# Single and paired substitutions in a nanobody against Actinoplanes adenylate cyclase

The starting design was a nanobody (VHH) that had no reliable modelled position on its target, adenylate cyclase from Actinoplanes, possibly represented here by a single domain. All structures and binding effects below came from calculation, and none was measured.

Target sequence: MQRIEVTEDGFTLTVVEEARYSVFGNEVYPRRTSVTEQPWDDIYRIRLTKVDWWPEEPPRICLEVDLTYGEYFEVTEDAEGFGEAVAEICRQVGVPVPDWTAVPDGGLEIL

Starting nanobody: DVQLQASGGGSVQAGGSLRLSCVASQNISSFRLIGWYRQVPGSQRERVALILGGRINYAGSVEGRFTISRDNAKNSIYLQMNNLKPEDSAVYYCRAEEKSGYWGQGTQVTVSS

Predicted starting complex, target first:
């Protein structure tokens, strides 16, 4: 599970590994939380993209964030805080929030 | 409050150049975002060129043709626009943001074919 938060300093990506339980309901592995921070200085480009997983399901929207070192990360729309993060990115970049249903196949550039 | 005054717009033929200037009423050297946006009547405002978190970002449609720069001693932001095309015609706005965002009043750029 992912959570994304956007602040004045940049992006905070939280990955939560849920606790795992035995067949008897006892906790085998605890919930673990990993936090990655990406300052605006490291961000080269931000786009909304579509991922078409199955023909019978609607495409999923992803936030693609390219970093200056050639790295990138993607956050799917099912991440916690996705909608709020997209809105905050658009506010900080100074552009209107796009219509998610109108995202083209080549993606929609935010930054 | 910060006041921004944009200037340097005008009419030019396709292939021409213009340089936009934006003067701030106070020091903006530490501001998180400074940059240029444009708007065609009836359309939403779009990003053109930003300095955000110390990094320069251009819209794909202007990359290679436009150059953003700043002169912190003069509290000024510039946009050098080369190889102008009719689709670049718009009102251009400068913006500076620390906690709040401040907008200039805009300067018209008209590019004729």
């Amino acid at each position: 599970m992912q959570r994304i938060e956007v602040t004045e300093d940049g992006f905070t990506l939280t990955v939560v590994e849920e606790a795992r339980y035995s067949v008897f309901g006892n906790e085998v592995y605890p919930r673990r939380t990993s936090v990655t921070e990406q300052p605006w200085d490291d961000i080269y480009r931000i786009r909304l993209t579509k991922v078409d997983w199955w023909p019978e399901e609607p495409p999923r929207i992803c936030l693609e964030v390219d970093l200056t070192y050639g790295e990138y990360f993607e956050v799917t729309e099912d991440a916690e805080g996705f909608g709020e993060a997209v809105a905050e990115i658009c506010r900080q970049v100074g552009v209107p929030v796009p219509d998610w249903t109108a995202v083209p196949d080549g993606g929609l550039e935010i930054l | 409050d910060v006041q921004l005054q944009a200037s340097g717009g005008g009419s030019v033929q396709a292939g021409g150049s213009l340089r936009l200037s934006c003067v701030a009423s106070q020091n903006i050297s530490s501001f998180r975002l400074i940059g240029w946006y444009r708007q065609v009547p009836g359309s939403q405002r779009e990003r053109v060129a930003l300095i955000l978190g110390g990094r320069i970002n251009y819209a794909g449609s202007v990359e290679g043709r436009f150059t953003i720069s700043r002169d912190n001693a003069k509290n000024s932001i510039y946009l050098q626009m080369n190889n102008l095309k009719p689709e670049d015609s718009a009102v251009y706005y400068c913006r500076a943001e620390e906690k709040s965002g401040y907008w200039g009043q805009g300067t018209q750029v008209t590019v004729s074919s």

Residues were numbered sequentially along each chain, not by an antibody scheme. Each mutant was made from the working design, the best sequence up to that point, and compared with it.

## L50V+R55K

Two conservative changes shortened Leu50 and replaced Arg55 with lysine in the nanobody's CDR2. Neither original residue had assignable contacts. The mutant underperformed the starting design in silico and was dropped. Its placement was equally uncertain, and the two effects could not be separated.

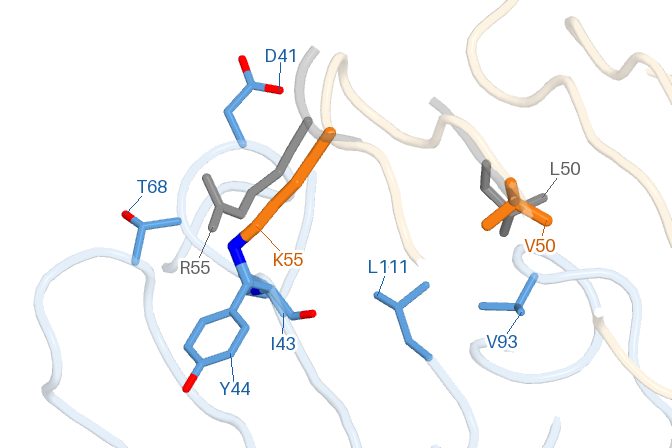
L50V+R55K, with old side chains in gray, new ones in orange and target residues, including Asp41, Tyr44 and Leu111, in blue. In every panel, a dashed line is a polar contact in that particular model; some don't hold up in repeat predictions, and the text doesn't count them.

## L52V

Leu52 in CDR2, with no known partner, became the smaller, β-branched valine. Predicted binding was weaker. No dependable pose emerged to explain why, and leucine stayed.

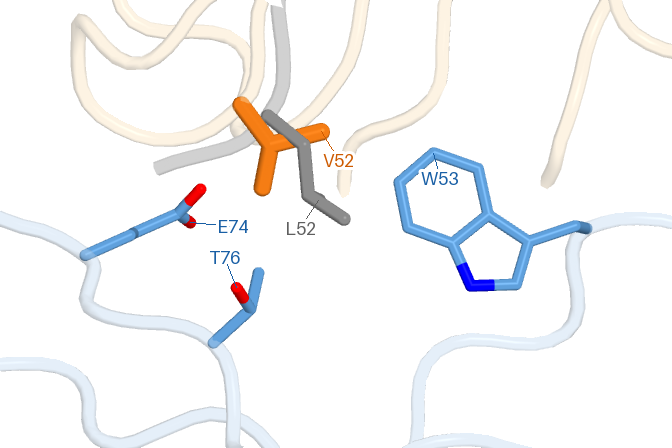
L52V near target Trp53, Glu74 and Thr76, with the old binder laid onto the new pose.

## G53L

This change put a hydrophobic side chain on CDR2 at Gly53, whose surroundings were undefined. The calculation disfavored it. The mutant still had no settled site, leaving the cause unknown, and it was not kept.

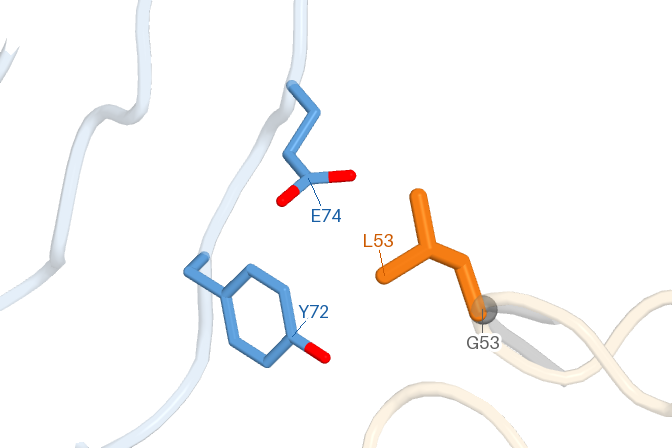
G53L beside target Tyr72 and Glu74, with the old binder superimposed on the new pose.

## R55F

Arg55 in CDR2, still without identifiable contacts, exchanged its positive charge for an aromatic ring. The mutant was inferior by the score, so arginine remained. The complex was too uncertain to support a structural explanation.

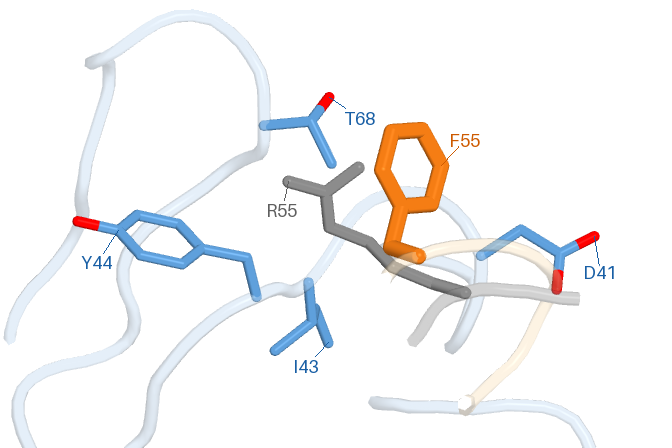
R55F with target Asp41, Ile43, Tyr44 and Thr68.

## N57W

Tryptophan replaced the small, polar Asn57 of CDR2, which had no established partner. The predicted effect was negative. The added bulk produced no credible pose, and the starting sequence remained the working design.

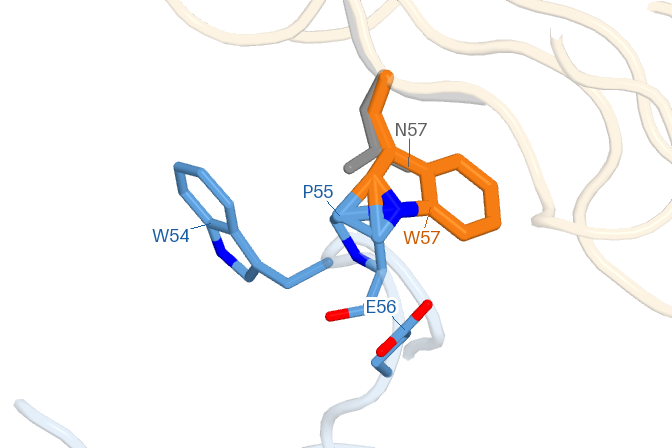
N57W near target Trp54, Pro55 and Glu56, with the old binder overlaid on the new pose.

## L52F

Leu52, still unplaced on the target, became phenylalanine. This mutant outperformed the starting sequence in silico and became the working design. The nanobody now took a defined position, with Phe52 resting against the target's helical Trp40 and strand residue Leu111. The broad ring probably covered this hydrophobic patch better than leucine or valine could.

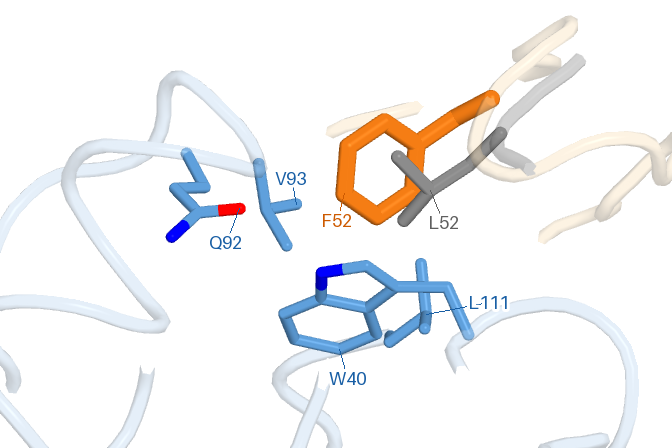
L52F with target Trp40, Gln92, Val93 and Leu111.

## R32L

Arg32 in CDR1 formed a salt bridge with target Glu8 and a hydrogen bond with Gln92, while lying near the like charge of target Arg91. It was changed to leucine. Predicted binding was far weaker, and the change was rejected. The pose was no longer reliable, suggesting that arginine's polar bonds mattered more than any repulsion from Arg91.

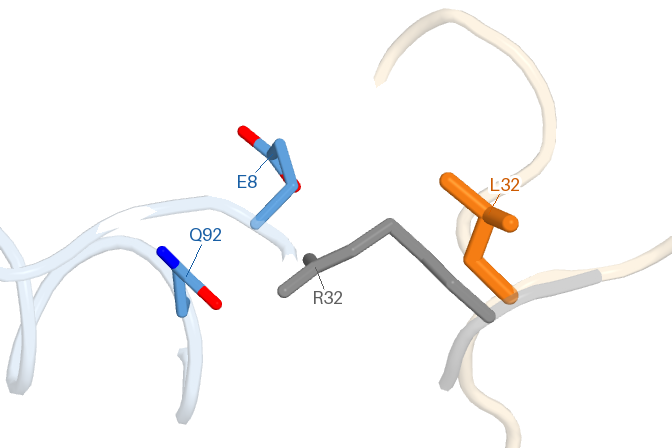
R32L with target Glu8 and Gln92, the mutant laid onto the earlier design's pose.

## R32H

The same Arg32, bonded to target Glu8 and Gln92, was replaced with histidine. The calculation strongly disfavored this mutant, and arginine was retained. The defined pose again disappeared. Histidine can form hydrogen bonds, but it is shorter and mostly neutral, and plausibly could not reproduce arginine's contacts.

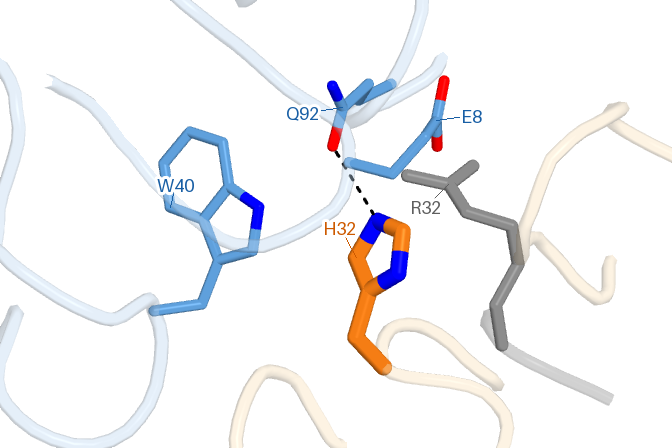
R32H with target Glu8, Trp40 and Gln92.

## G53Y+Y58L

In CDR2, Gly53, which only grazed target Trp40 and Asp41, became tyrosine, and Tyr58, which had no persistent target contact, became leucine. The mutant was far superior by the score, and both changes entered the working design.

Tyr53 packed against Trp40, while Leu58 made no lasting contact. Elsewhere, nanobody Arg47 lost its packing on Ile110 and its hydrogen bond to the Leu111 backbone, and Asn57 lost its bond to the Tyr44 backbone. Extra aromatic packing was a plausible source of the gain, but neither change was tested alone.

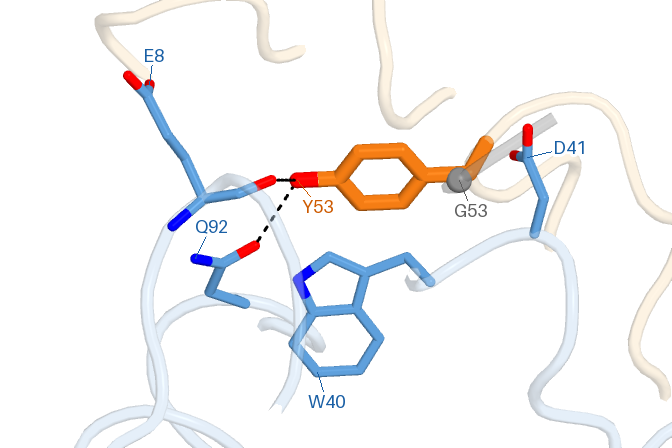
G53Y with target Glu8, Trp40, Asp41 and Gln92.

## R32H+N57M

Histidine replaced Arg32, which now packed against target Gln92 and hydrogen-bonded to its side chain and backbone. Methionine replaced Asn57, which lay against target Leu111. The predicted effect was strongly negative, and neither change was kept. No trustworthy pose remained. R32H alone had done similar damage earlier and may have sufficed here, so little could be concluded about Met57.

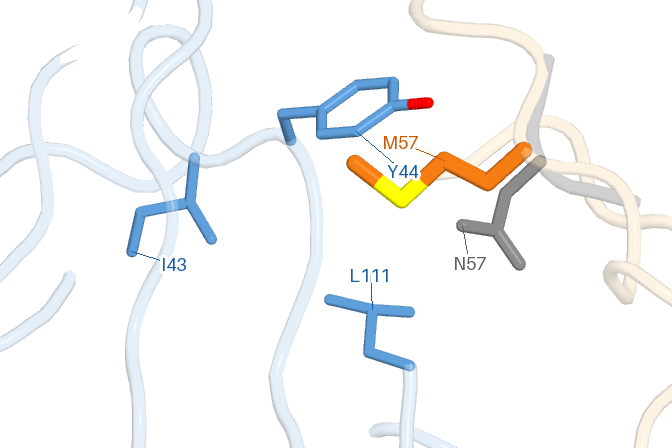
N57M with target Ile43, Tyr44 and Leu111.

## L33I

Leu33 in CDR1, which packed against target Val93, was exchanged for its isomer isoleucine. Predicted binding was essentially unchanged, and the working design kept leucine. Ile33 only brushed Gln92, but nanobody Tyr37 gained packing on Val93, and Arg95 gained hydrogen bonds to the backbone of target Arg91 and Gln92. These gains may have offset the lost contact.

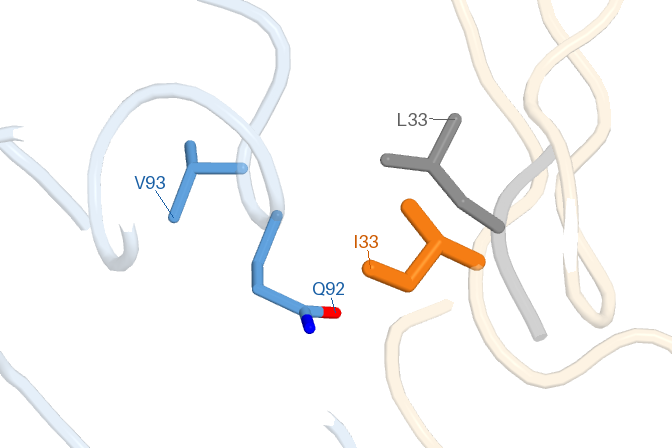
L33I with target Gln92 and Val93.

## F52V+A59M

Two CDR2 residues were changed: Phe52, which sat against target Trp40, Val93 and Leu111, to valine, and Ala59, in marginal contact with Glu109, to methionine. The mutant underperformed by a wide margin in silico and was discarded. It could not be placed reliably. Loss of the ring was the likelier cause, consistent with L52V, although Met59 may have contributed.

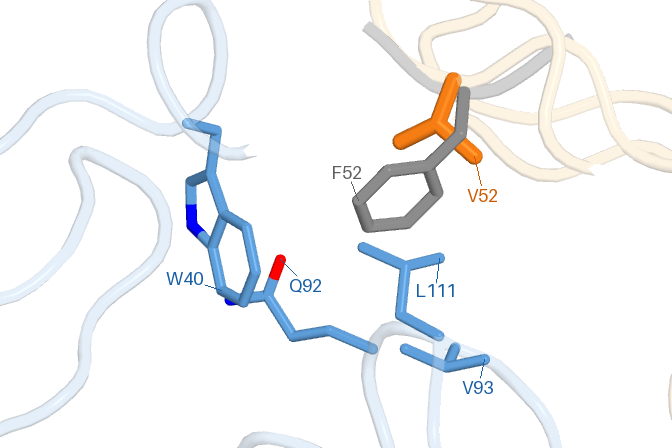
F52V with target Trp40, Gln92, Val93 and Leu111, the mutant superimposed on the earlier design's pose.

## E97L

Glu97 in CDR3 formed a salt bridge with target Arg91 and was replaced with leucine. The calculation favored the mutant, which became the working design.

Leu97 packed against target Gln92. Nanobody Tyr37 gained packing on Val93, Arg55 a salt bridge with Asp41, and Arg95 a hydrogen bond to the Arg91 backbone, while the backbone of Gly60 lost its bond to Glu109. An exposed salt bridge often contributes little because water competes for both charges, so the new packing and the adjustments around it probably outweighed the loss.

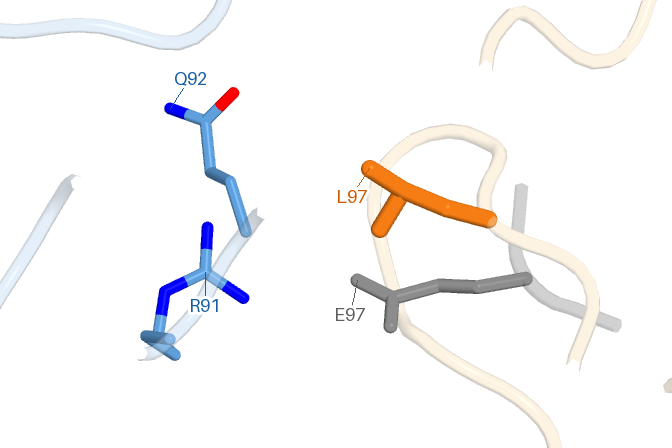
E97L with target Arg91 and Gln92.

## R32S

Arg32, still hydrogen-bonded to target Gln92, was shortened to serine. The mutant was far inferior by the score and was not adopted. A pose persisted, but Ser32 had no stable contact, and nanobody Arg95 and Trp103 no longer packed on target Gly94. Arg47 gained packing on Ile110 and the Gly60 backbone regained its bond to Glu109, evidently without compensating. Like leucine and histidine, serine probably lacked the reach and bonding geometry of arginine.

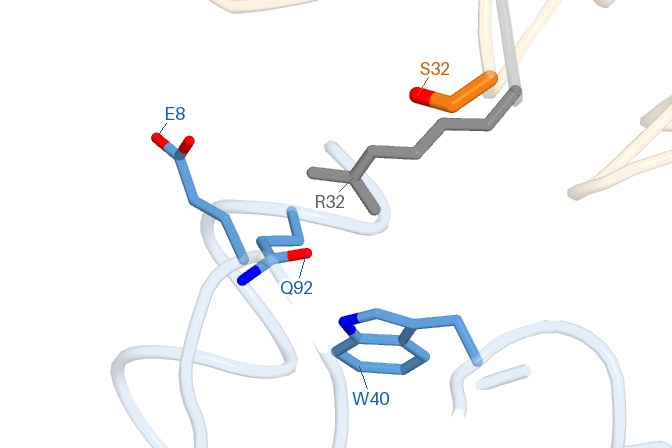
R32S with target Glu8, Trp40 and Gln92.

## F52H

Histidine replaced Phe52, which lay against target Trp40 and Leu111. Predicted binding fell sharply, so phenylalanine stayed. The mutant had no dependable position on the target. A smaller, polar ring was presumably a poor match for this hydrophobic patch, suggesting that aromaticity alone was not enough.

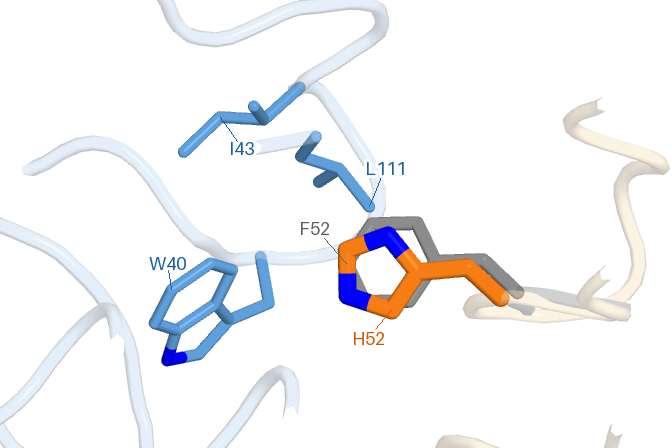
F52H with target Trp40, Ile43 and Leu111, the mutant overlaid on the earlier design's pose.

## Y53R

Tyr53, which packed against target Trp40 and Asp41, was changed to arginine. The predicted effect was large and negative, and tyrosine was retained. Although arginine could in principle pair with Asp41, the pose became uncertain. A flexible, charged chain probably could not replace the flat ring against Trp40.

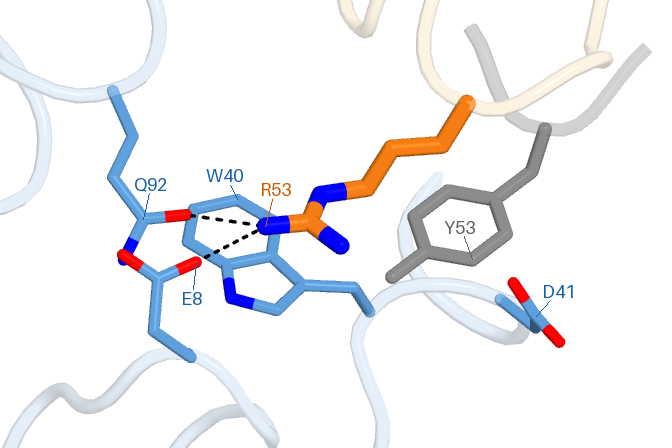
Y53R with target Glu8, Trp40, Asp41 and Gln92.

## Final design and what the predictions favored

The best design carried L52F+G53Y+Y58L+E97L. It was far superior to the starting sequence by the score, and its interface was modelled with confidence.

Final nanobody: DVQLQASGGGSVQAGGSLRLSCVASQNISSFRLIGWYRQVPGSQRERVALIFYGRINLAGSVEGRFTISRDNAKNSIYLQMNNLKPEDSAVYYCRALEKSGYWGQGTQVTVSS

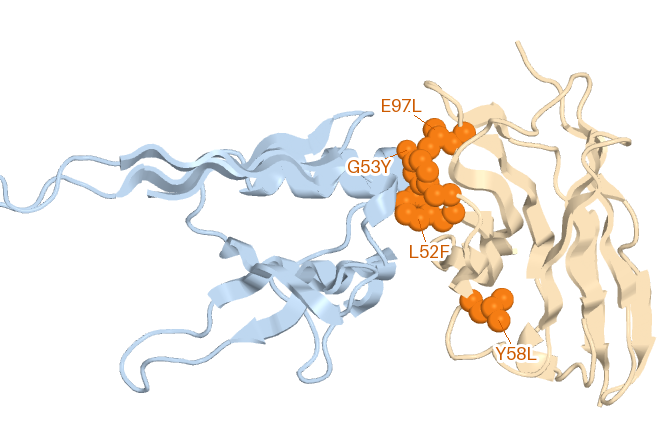
The whole final complex, with the target in pale blue, the nanobody in pale orange and the side chains that differ from the start as orange spheres.

The predictions favored large, hydrophobic rings from CDR2 on the target's Trp40 and Leu111. Phe52 touched both, and Tyr53 covered Trp40 and Asp41. Around them, nanobody Asn57 packed on Leu111, and Arg47 touched Leu111 while forming a salt bridge with Glu109. Arg55 paired with Asp41, hydrogen-bonded to the backbone of Asp41 and Ile43, and lay against Thr68.

The other main surface was the target helix ending at Val93 and the loop after it. Here the calculation favored arginine at nanobody position 32, hydrogen-bonded to Gln92, and leucine over glutamate at 97, packed against the same residue. Nanobody Arg95 bonded to the backbone of target Arg91, Gln92 and Val93, and Lys99 lay against Glu8. Framework residues covered the rest: Tyr37 packed on Val93 through Val95 and bonded to the Val93 backbone, Arg45 bonded to the Gly94 backbone, Trp103 packed on Gly94, and Gln44 on Pro96. These framework contacts were modelled but not tested by substitution.

The changes to avoid were smaller or polar residues at 52, arginine at 53, and shorter substitutes for Arg32, while position 33 tolerated either leucine or isoleucine. Overall, the predictions favored aromatic packing around target Trp40, flanked by long hydrogen-bond donors, with a nonpolar side chain beside Gln92 even at the cost of the salt bridge to Arg91.